Substitutions in an antibody Fv directed at a phage XkdN-like protein

The target is a phage XkdN-like protein from Enterococcaceae. Its modelled binding site is largely helical, with hydrophobic side chains lying among charged ones.

Target sequence: MNIKSFMMEVVGDTKEVKLDRFEEPFVIEAISETENDRLKKVHTTKRRSKAGNTVKDLDTDKYGDALLARCVKTPDLQDAELQGYYKTEGSATDTLKAMLLAGEYANLTKEVLELNGFNESEDELKEEVKD

Starting Fv: VH: EVQLVESGGGLVQPGGSLRLSCVASGFTFDDYRMNWVRQAPGKGLEWLSYIRSDGSKIYYADSVKGRFTISRDNAKNSMYLQMNSLRAEDTAVYYCVRAAEPNSFDFLSFDRFSWGQGTLVTVSS VL: DIVMTQSPLSLPVTPGEPASISCRSSQSLVRLSFDLLDWYLQKPGQSPQLLIYLASNHASGVPDRFSGSGSGTDFTLKISRVEAEDVGVYYCMQSVRLLTFGQGTRLEIK

Folding the sequences together gives this model.
Amino acid sequence: MNIKSFMMEVVGDTKEVKLDRFEEPFVIEAISETENDRLKKVHTTKRRSKAGNTVKDLDTDKYGDALLARCVKTPDLQDAELQGYYKTEGSATDTLKAMLLAGEYANLTKEVLELNGFNESEDELKEEVKD
Amino acid sequence: EVQLVESGGGLVQPGGSLRLSCVASGFTFDDYRMNWVRQAPGKGLEWLSYIRSDGSKIYYADSVKGRFTISRDNAKNSMYLQMNSLRAEDTAVYYCVRAAEPNSFDFLSFDRFSWGQGTLVTVSS
Amino acid sequence: DIVMTQSPLSLPVTPGEPASISCRSSQSLVRLSFDLLDWYLQKPGQSPQLLIYLASNHASGVPDRFSGSGSGTDFTLKISRVEAEDVGVYYCMQSVRLLTFGQGTRLEIK
Repeated sequence: MNIKSFMMEVVGDTKEVKLDRFEEPFVIEAISETENDRLKKVHTTKRRSKAGNTVKDLDTDKYGDALLARCVKTPDLQDAELQGYYKTEGSATDTLKAMLLAGEYANLTKEVLELNGFNESEDELKEEVKD
Repeated sequence: EVQLVESGGGLVQPGGSLRLSCVASGFTFDDYRMNWVRQAPGKGLEWLSYIRSDGSKIYYADSVKGRFTISRDNAKNSMYLQMNSLRAEDTAVYYCVRAAEPNSFDFLSFDRFSWGQGTLVTVSS
Repeated sequence: DIVMTQSPLSLPVTPGEPASISCRSSQSLVRLSFDLLDWYLQKPGQSPQLLIYLASNHASGVPDRFSGSGSGTDFTLKISRVEAEDVGVYYCMQSVRLLTFGQGTRLEIK
């Protein structure tokens, strides 16, 4: 076994997503496991039950918004000029939400989930099951 | 409130046909994938079929492929299961199951799947 | 496809004692660091009701005596003190690729 063959830079796949209202395409990237684990923990509340169990409660809305914003490489949602235009200073998540129509946000979400291997692609699901 | 109401079950002879309906309310039906799941008396749950929110993709379990046809009519908030060439082993309670589309993070929520109360199909002589 | 295997299939329990149910999948159920594994309880004469989602999260109204654990391919549902109302059949379900259920574990009071 050559351990050095496992020493690779962690660079996620990228994909362009063209949203018609914007002259330039959005660019999304896959999230690293380390960063995804961090987002999941930040948006998970833990409490101790009367029975002594640890109960976890994930805020899926906040986690989902954070994941989507984290996966947008272009535009840079941390850019101060962009955040100022949308009056969402300090929040990449709010900036992304302010930029997009509901349908565009849903489309970008689908693309991010596919890029991160969460959705089955249409190519993988094209086969008919009928005779 | 999300509601899924199955109907169309009943007694049928082997080789016969039935058409099950699932009528949905309390949510935007066009945005959700739908499944049929059945449970024979005293047995476990068996997934049967899936249909995408726009009807563009359909899958069947091998046990029903070629005999059962899933469809949906989004204008009527309804899903259907046409069951042909019925056999004794098709005797079961049939559930419709709503699933969130994978284009939102609802698939990580506690309500990503919703179940109807089921309709009984009995296949016997 | 993904095969789900539960054990035991029959679980007689004395009231007040703990219970443990195992569920194993033929493939990892992890997506985005989430385990797409749910536990359902089907009480007699009822449709399945969600108990635990994403391996360890309680559905609304689920008593604290229930807990889910595990990751990847091995999952466990525990009941710290079984009560009479816990009688029914417990199913694990994967939702990574379509839906596949475990065979069910029938919990009964002995």

Numbering runs sequentially along each chain rather than by an antibody scheme. Binder residues are marked VH or VL, and unmarked residues belong to the target. All structures and changes in binding are computational predictions, unconfirmed by measurement. Each mutant is built on and compared with the template, the best design so far.

(1) VH Phe105Ala removes a CDR-H3 ring that rests against Gly64, Leu67, Thr109 and Leu113. The predicted effect on binding is strongly unfavorable. No reliable pose emerges, but alanine probably leaves this largely nonpolar patch uncovered, with nothing to compensate.

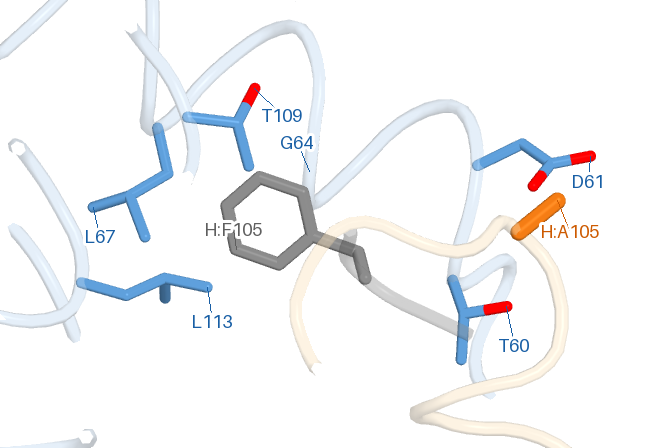
VH Phe105Ala is laid onto the template pose near Gly64, Leu67, Thr109 and Leu113, with the old side chain gray, the new one orange and target residues blue. Dashes in these pictures mark polar contacts in a single prediction; the discussion ignores those that don't recur across predictions.

(2) VH Tyr59Leu/VL Phe34Tyr alters a CDR-H2 tyrosine that contacts Leu125 and Val129 and hydrogen-bonds to the Leu125 backbone, and a CDR-L1 ring lying against Lys40, Leu58 and Tyr63. For this variant, predicted affinity falls sharply. The complex cannot be modelled with confidence, and either substitution could be responsible.

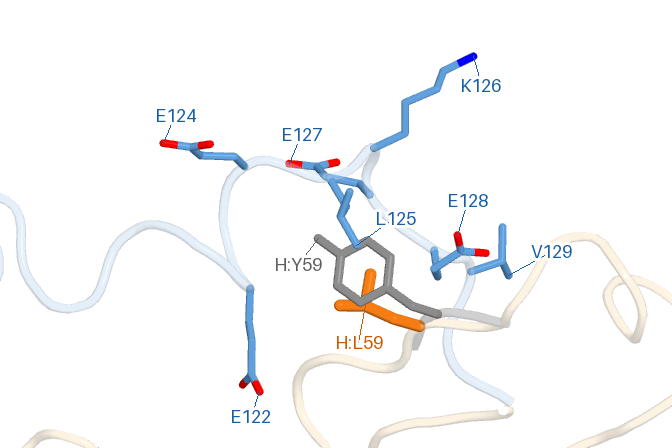
VH Tyr59Leu is shown beside Leu125, Lys126 and Val129.

(3) VH Pro102Leu/VH Phe105Asn replaces a CDR-H3 proline touching Asn119 and the ring covering Leu67 and Leu113. Introduced together, they roughly conserve predicted affinity, and the template stays. VH Asn105 meets Asp61, while VH Leu102 reaches Leu113, Phe118 and Asn119. The leucine's hydrophobic contacts may offset the missing ring.

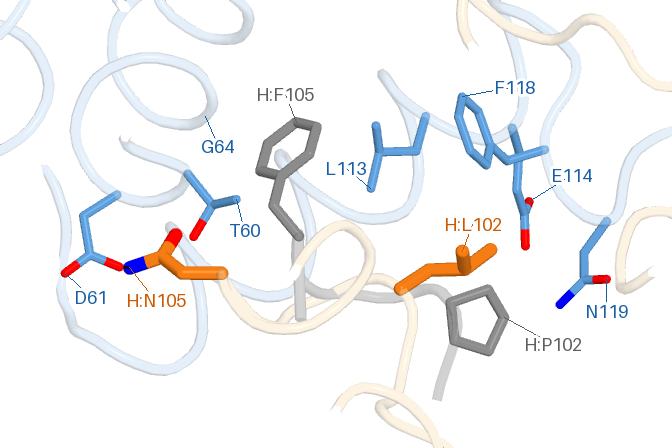
VH Pro102Leu/VH Phe105Asn is shown with Asp61, Leu113, Phe118 and Asn119.

(4) VH Phe105Trp/VH Leu108Gln/VL Phe34Tyr enlarges the ring over Leu67, makes a CDR-H3 contact with Thr60 and Tyr63 polar, and adds a hydroxyl near Leu58. The computed effect on binding is highly unfavorable. Without a dependable pose, crowding and burial of polar groups remain only possible causes.

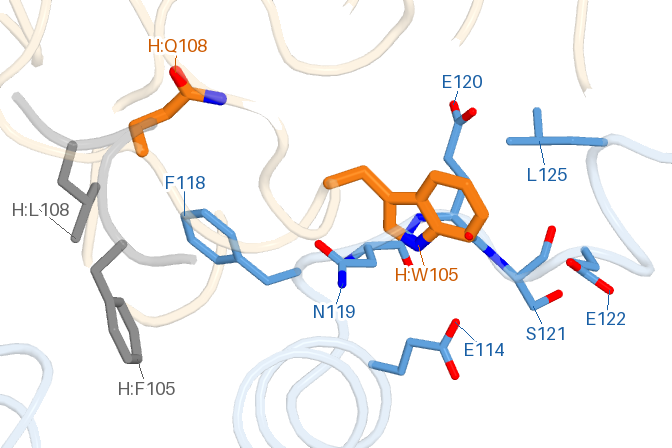
VH Phe105Trp/VH Leu108Gln is laid onto the template pose, with Glu114, Phe118 and Asn119 drawn.

(5) VH Ile58Met/VH Asn103Thr changes a CDR-H2 residue grazing Val129 and a CDR-H3 residue grazing Ala106, Thr109 and Lys110. Predicted affinity rises, and this mutant becomes the template. VH Thr103 settles against Lys110, VH Met58 only brushes Glu128 and Lys130, and VH Tyr59 loses its hydrogen bond. Threonine's methyl group may suit the aliphatic stem of the lysine, although its contribution is not isolated.

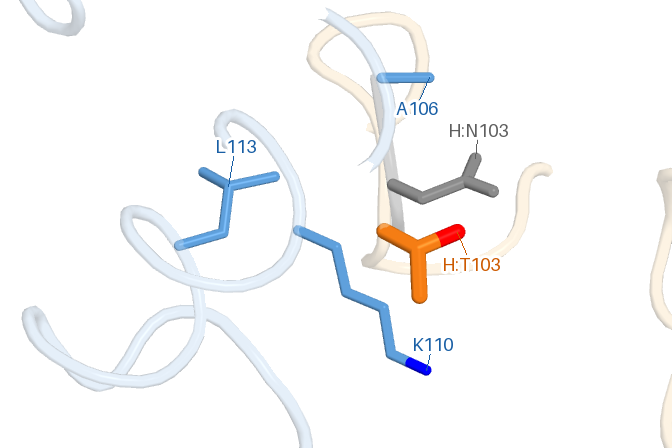
VH Asn103Thr is shown with Ala106, Lys110 and Leu113.

(6) VH Tyr59Ser/VL Phe34Tyr/VL Asn57Thr changes the tyrosine on Leu125 and Lys126, the ring among Lys40, Leu58, Tyr63 and Phe118, and a CDR-L2 asparagine hydrogen-bonded to the Leu58 backbone. In combination, they severely compromise expected affinity. No trustworthy pose results. VL Phe34Tyr recurs from mutants 2 and 4, making it a suspect without proof.

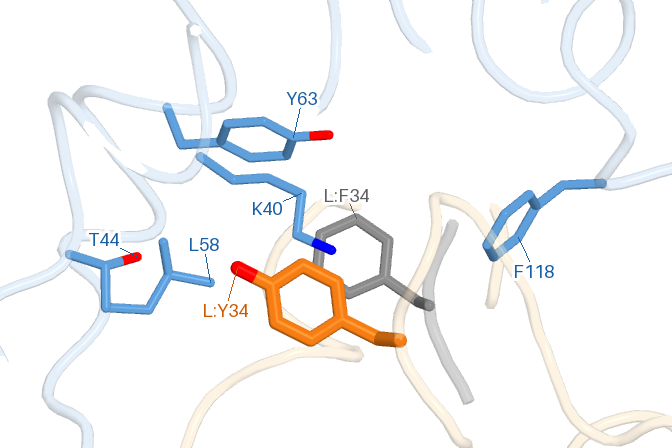
VL Phe34Tyr is shown among Lys40, Leu58, Tyr63 and Phe118.

(7) VL Phe34Ile/VL Leu54Phe/VL Arg97Tyr replaces that same ring, a CDR-L2 leucine skimming Leu58, and a CDR-L3 arginine against Leu125. The predicted effect on binding is very unfavorable. The binder's placement is uncertain, but branched isoleucine may fit poorly where a flat ring sat, or the added aromatics may crowd the interface.

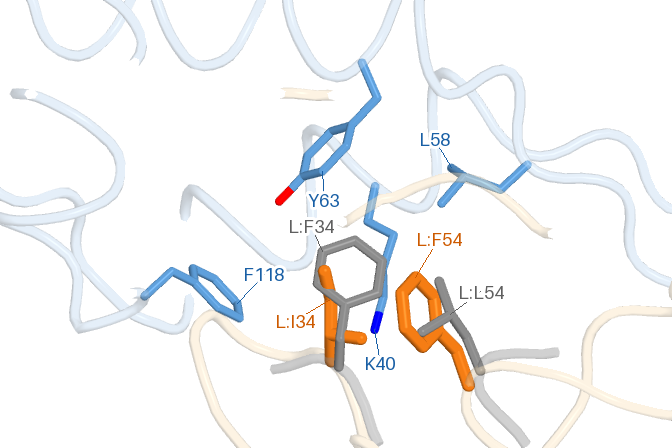
VL Phe34Ile/VL Leu54Phe is shown with Lys40, Leu58, Tyr63 and Phe118.

(8) VH Ser109Lys lengthens a CDR-H3 residue that scarcely reaches Thr60. For this variant, computed affinity rises, and the substitution joins the template. The lysine lies along Thr60 and forms a salt bridge with Asp61. Its charge probably also eases repulsion between Asp61 and nearby VH Asp106.

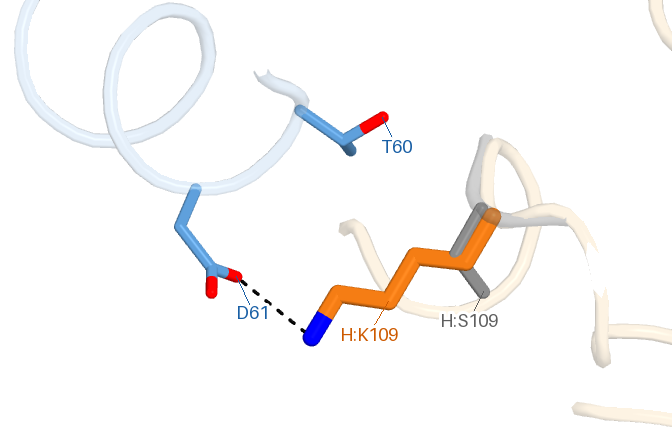
VH Ser109Lys is shown with Thr60 and Asp61.

(9) VL Phe34Tyr/VL Leu36Phe enlarges CDR-L1 residues, the first against Lys40, Leu58 and Tyr63, the second against Phe118. Introduced into the binder, the pair greatly compromises predicted affinity. Both keep their partners, so the contacts do not readily explain the loss. Room for a hydroxyl or extra bulk may be limited.

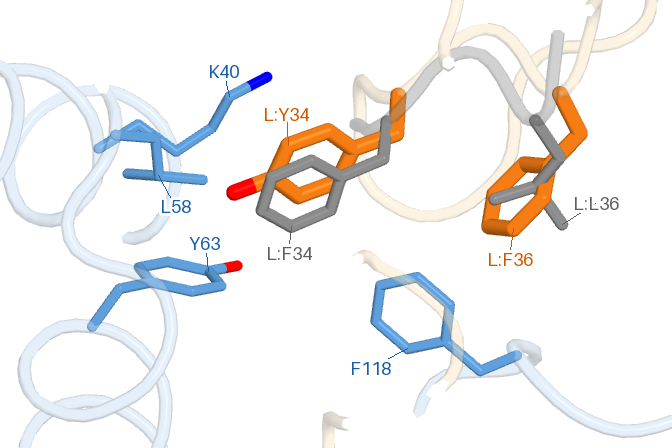
VL Phe34Tyr/VL Leu36Phe is shown with Lys40, Leu58, Tyr63 and Phe118.

(10) VH Arg52Ser/VL Arg31Ile removes a CDR-H2 arginine now only glancing Glu122 and a CDR-L1 arginine lying on Phe118. The modelled effect on binding is unfavorable. VH Ser52 makes no lasting contact, while VL Ile31 touches Gly117 and Phe118. As packing persists, losing positive charge near an acidic stretch of the target is a possible cause.

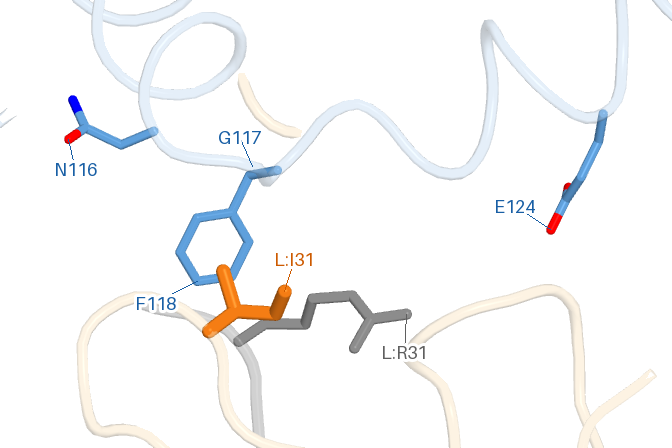
VL Arg31Ile is shown with Asn116, Gly117 and Phe118.

(11) VL Arg31Asn/VL Ser33Met/VL Arg97Lys changes the arginine on Phe118, a CDR-L1 serine hydrogen-bonded to Glu33 and Asn36, and an arginine now salt-bridged to Glu124 and Glu128. Relative to the template, predicted affinity falls. VL Asn31 stays on Phe118, VL Met33 trades side-chain hydrogen bonds for packing, and VL Lys97 lacks the salt bridges. The lost polar interactions plausibly account for the decline.

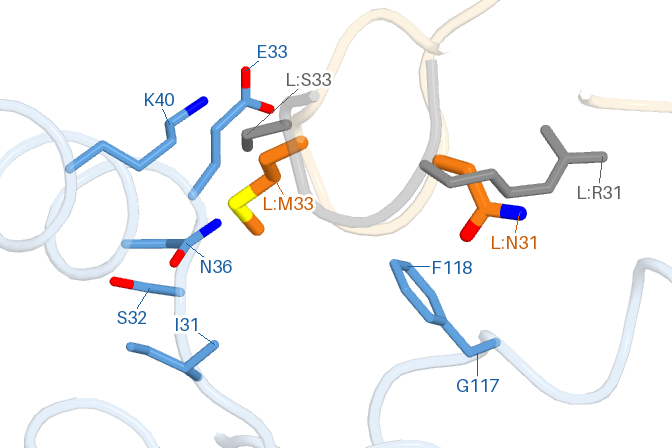
VL Arg31Asn/VL Ser33Met is shown with Glu33, Asn36, Lys40 and Phe118.

(12) VL Ser33Glu changes only the serine bonded to Glu33 and Asn36. It leaves computed affinity severely compromised. The main chain still hydrogen-bonds to Lys40, but the carboxylate sits near Glu33 and Asp37. Repulsion probably replaces the hydrogen bonding that the small hydroxyl provided.

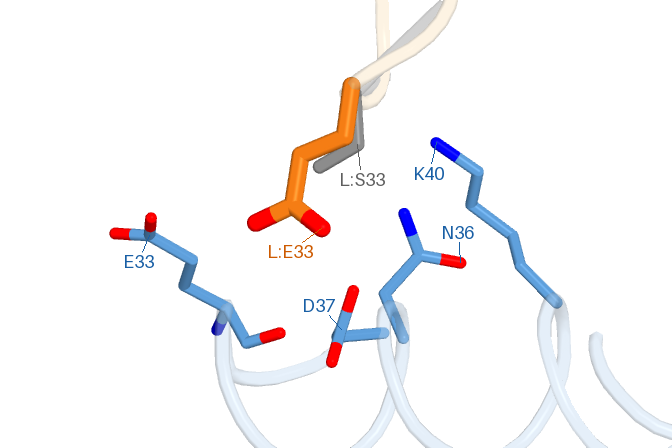
VL Ser33Glu is shown with Glu33, Asn36, Asp37 and Lys40.

(13) VH Arg52Lys exchanges the arginine glancing Glu122 for another basic residue. The predicted effect on binding is about neutral, and the template is retained. Lysine only brushes Glu120, consistent with a peripheral position that does not need arginine's particular shape.

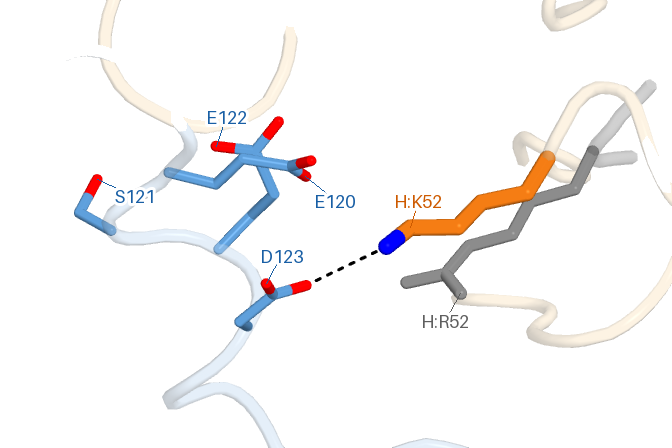
VH Arg52Lys is shown with Glu120, Glu122 and Asp123.

(14) VH Met58Asn/VH Tyr59Asn/VH Pro102Ile replaces a methionine without stable contact, the tyrosine on Leu125, and the proline now grazing Leu113 and Phe118. Predicted affinity rises, and this mutant becomes the template. The pose shifts, with VH Ile102 nestling against Lys110, Leu113, Glu114 and Glu120 while the asparagines make little or no contact. Added hydrophobic packing is the likeliest reason, echoing mutant 3, though the isoleucine is not tested alone.

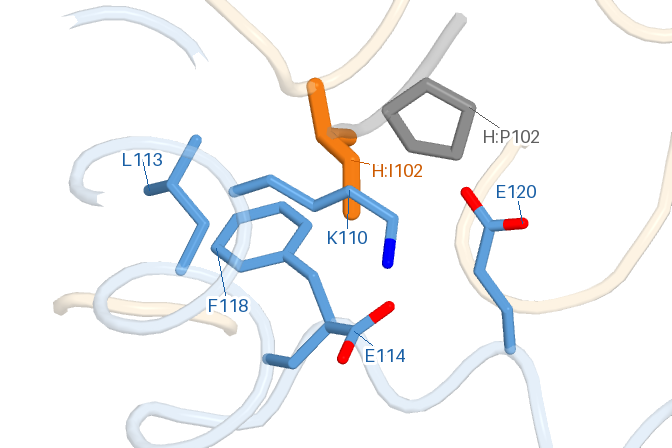
VH Pro102Ile is shown with Lys110, Leu113, Glu114 and Glu120.

(15) VH Arg52Glu/VH Thr103Ser/VL Leu32Ile reverses a positive charge now near Lys110, trims the threonine on Ala106 and Lys110, and reshapes a CDR-L1 leucine against Asn116 and Phe118. Together they greatly compromise expected affinity. VH Glu52 finds no steady partner, VH Ser103 loses Ala106, and VL Ile32 loses Asn116. Poorer packing may contribute, and no salt bridge to Lys110 forms to compensate.

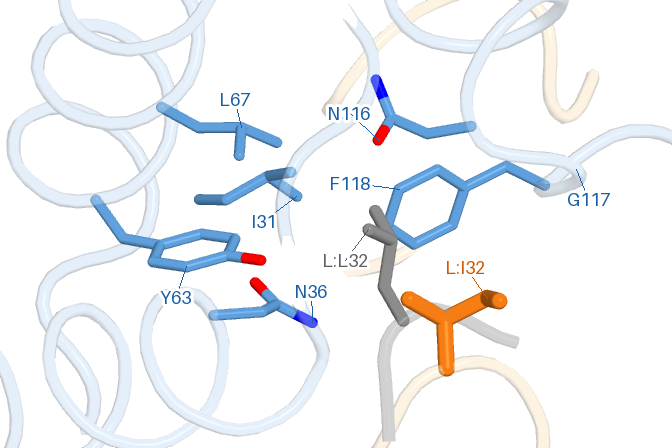
VL Leu32Ile is shown with Asn36, Asn116 and Phe118.

The best design overall is mutant 14, which carries Ile58Asn/Tyr59Asn/Pro102Ile/Asn103Thr/Ser109Lys in VH and an unchanged VL. Its predicted binding is far better than that of the starting Fv, and its interface is modelled with moderate confidence.

Final Fv: VH: EVQLVESGGGLVQPGGSLRLSCVASGFTFDDYRMNWVRQAPGKGLEWLSYIRSDGSKNNYADSVKGRFTISRDNAKNSMYLQMNSLRAEDTAVYYCVRAAEITSFDFLKFDRFSWGQGTLVTVSS VL: DIVMTQSPLSLPVTPGEPASISCRSSQSLVRLSFDLLDWYLQKPGQSPQLLIYLASNHASGVPDRFSGSGSGTDFTLKISRVEAEDVGVYYCMQSVRLLTFGQGTRLEIK

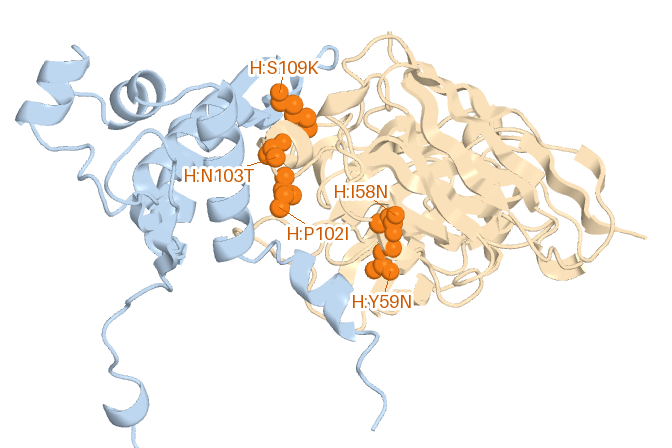
The final complex shows the target in pale blue and the binder in pale orange, with side chains that differ from the start as orange spheres.

The predictions favor an interface carried by CDR-H3 and CDR-L1, covering Tyr63, Leu67, Leu113 and Phe118 with hydrophobic side chains. In CDR-H3 this means VH Phe105, VH Phe107 and VH Leu108, together with a lysine at VH 109 to pair with Asp61. A bulky aliphatic residue at VH 102 and threonine at VH 103 also appear helpful, on evidence from combined substitutions. In CDR-L1 the predictions favor keeping VL Arg31, VL Leu32 and VL Leu36 around Phe118, a small hydrogen-bond donor at VL 33, and phenylalanine at VL 34. They disfavor an acid facing Glu33 and Asp37, uncompensated removal of the VH Phe105 ring and, less certainly, replacement of VL Phe34 or loss of the positive charge at VH 52.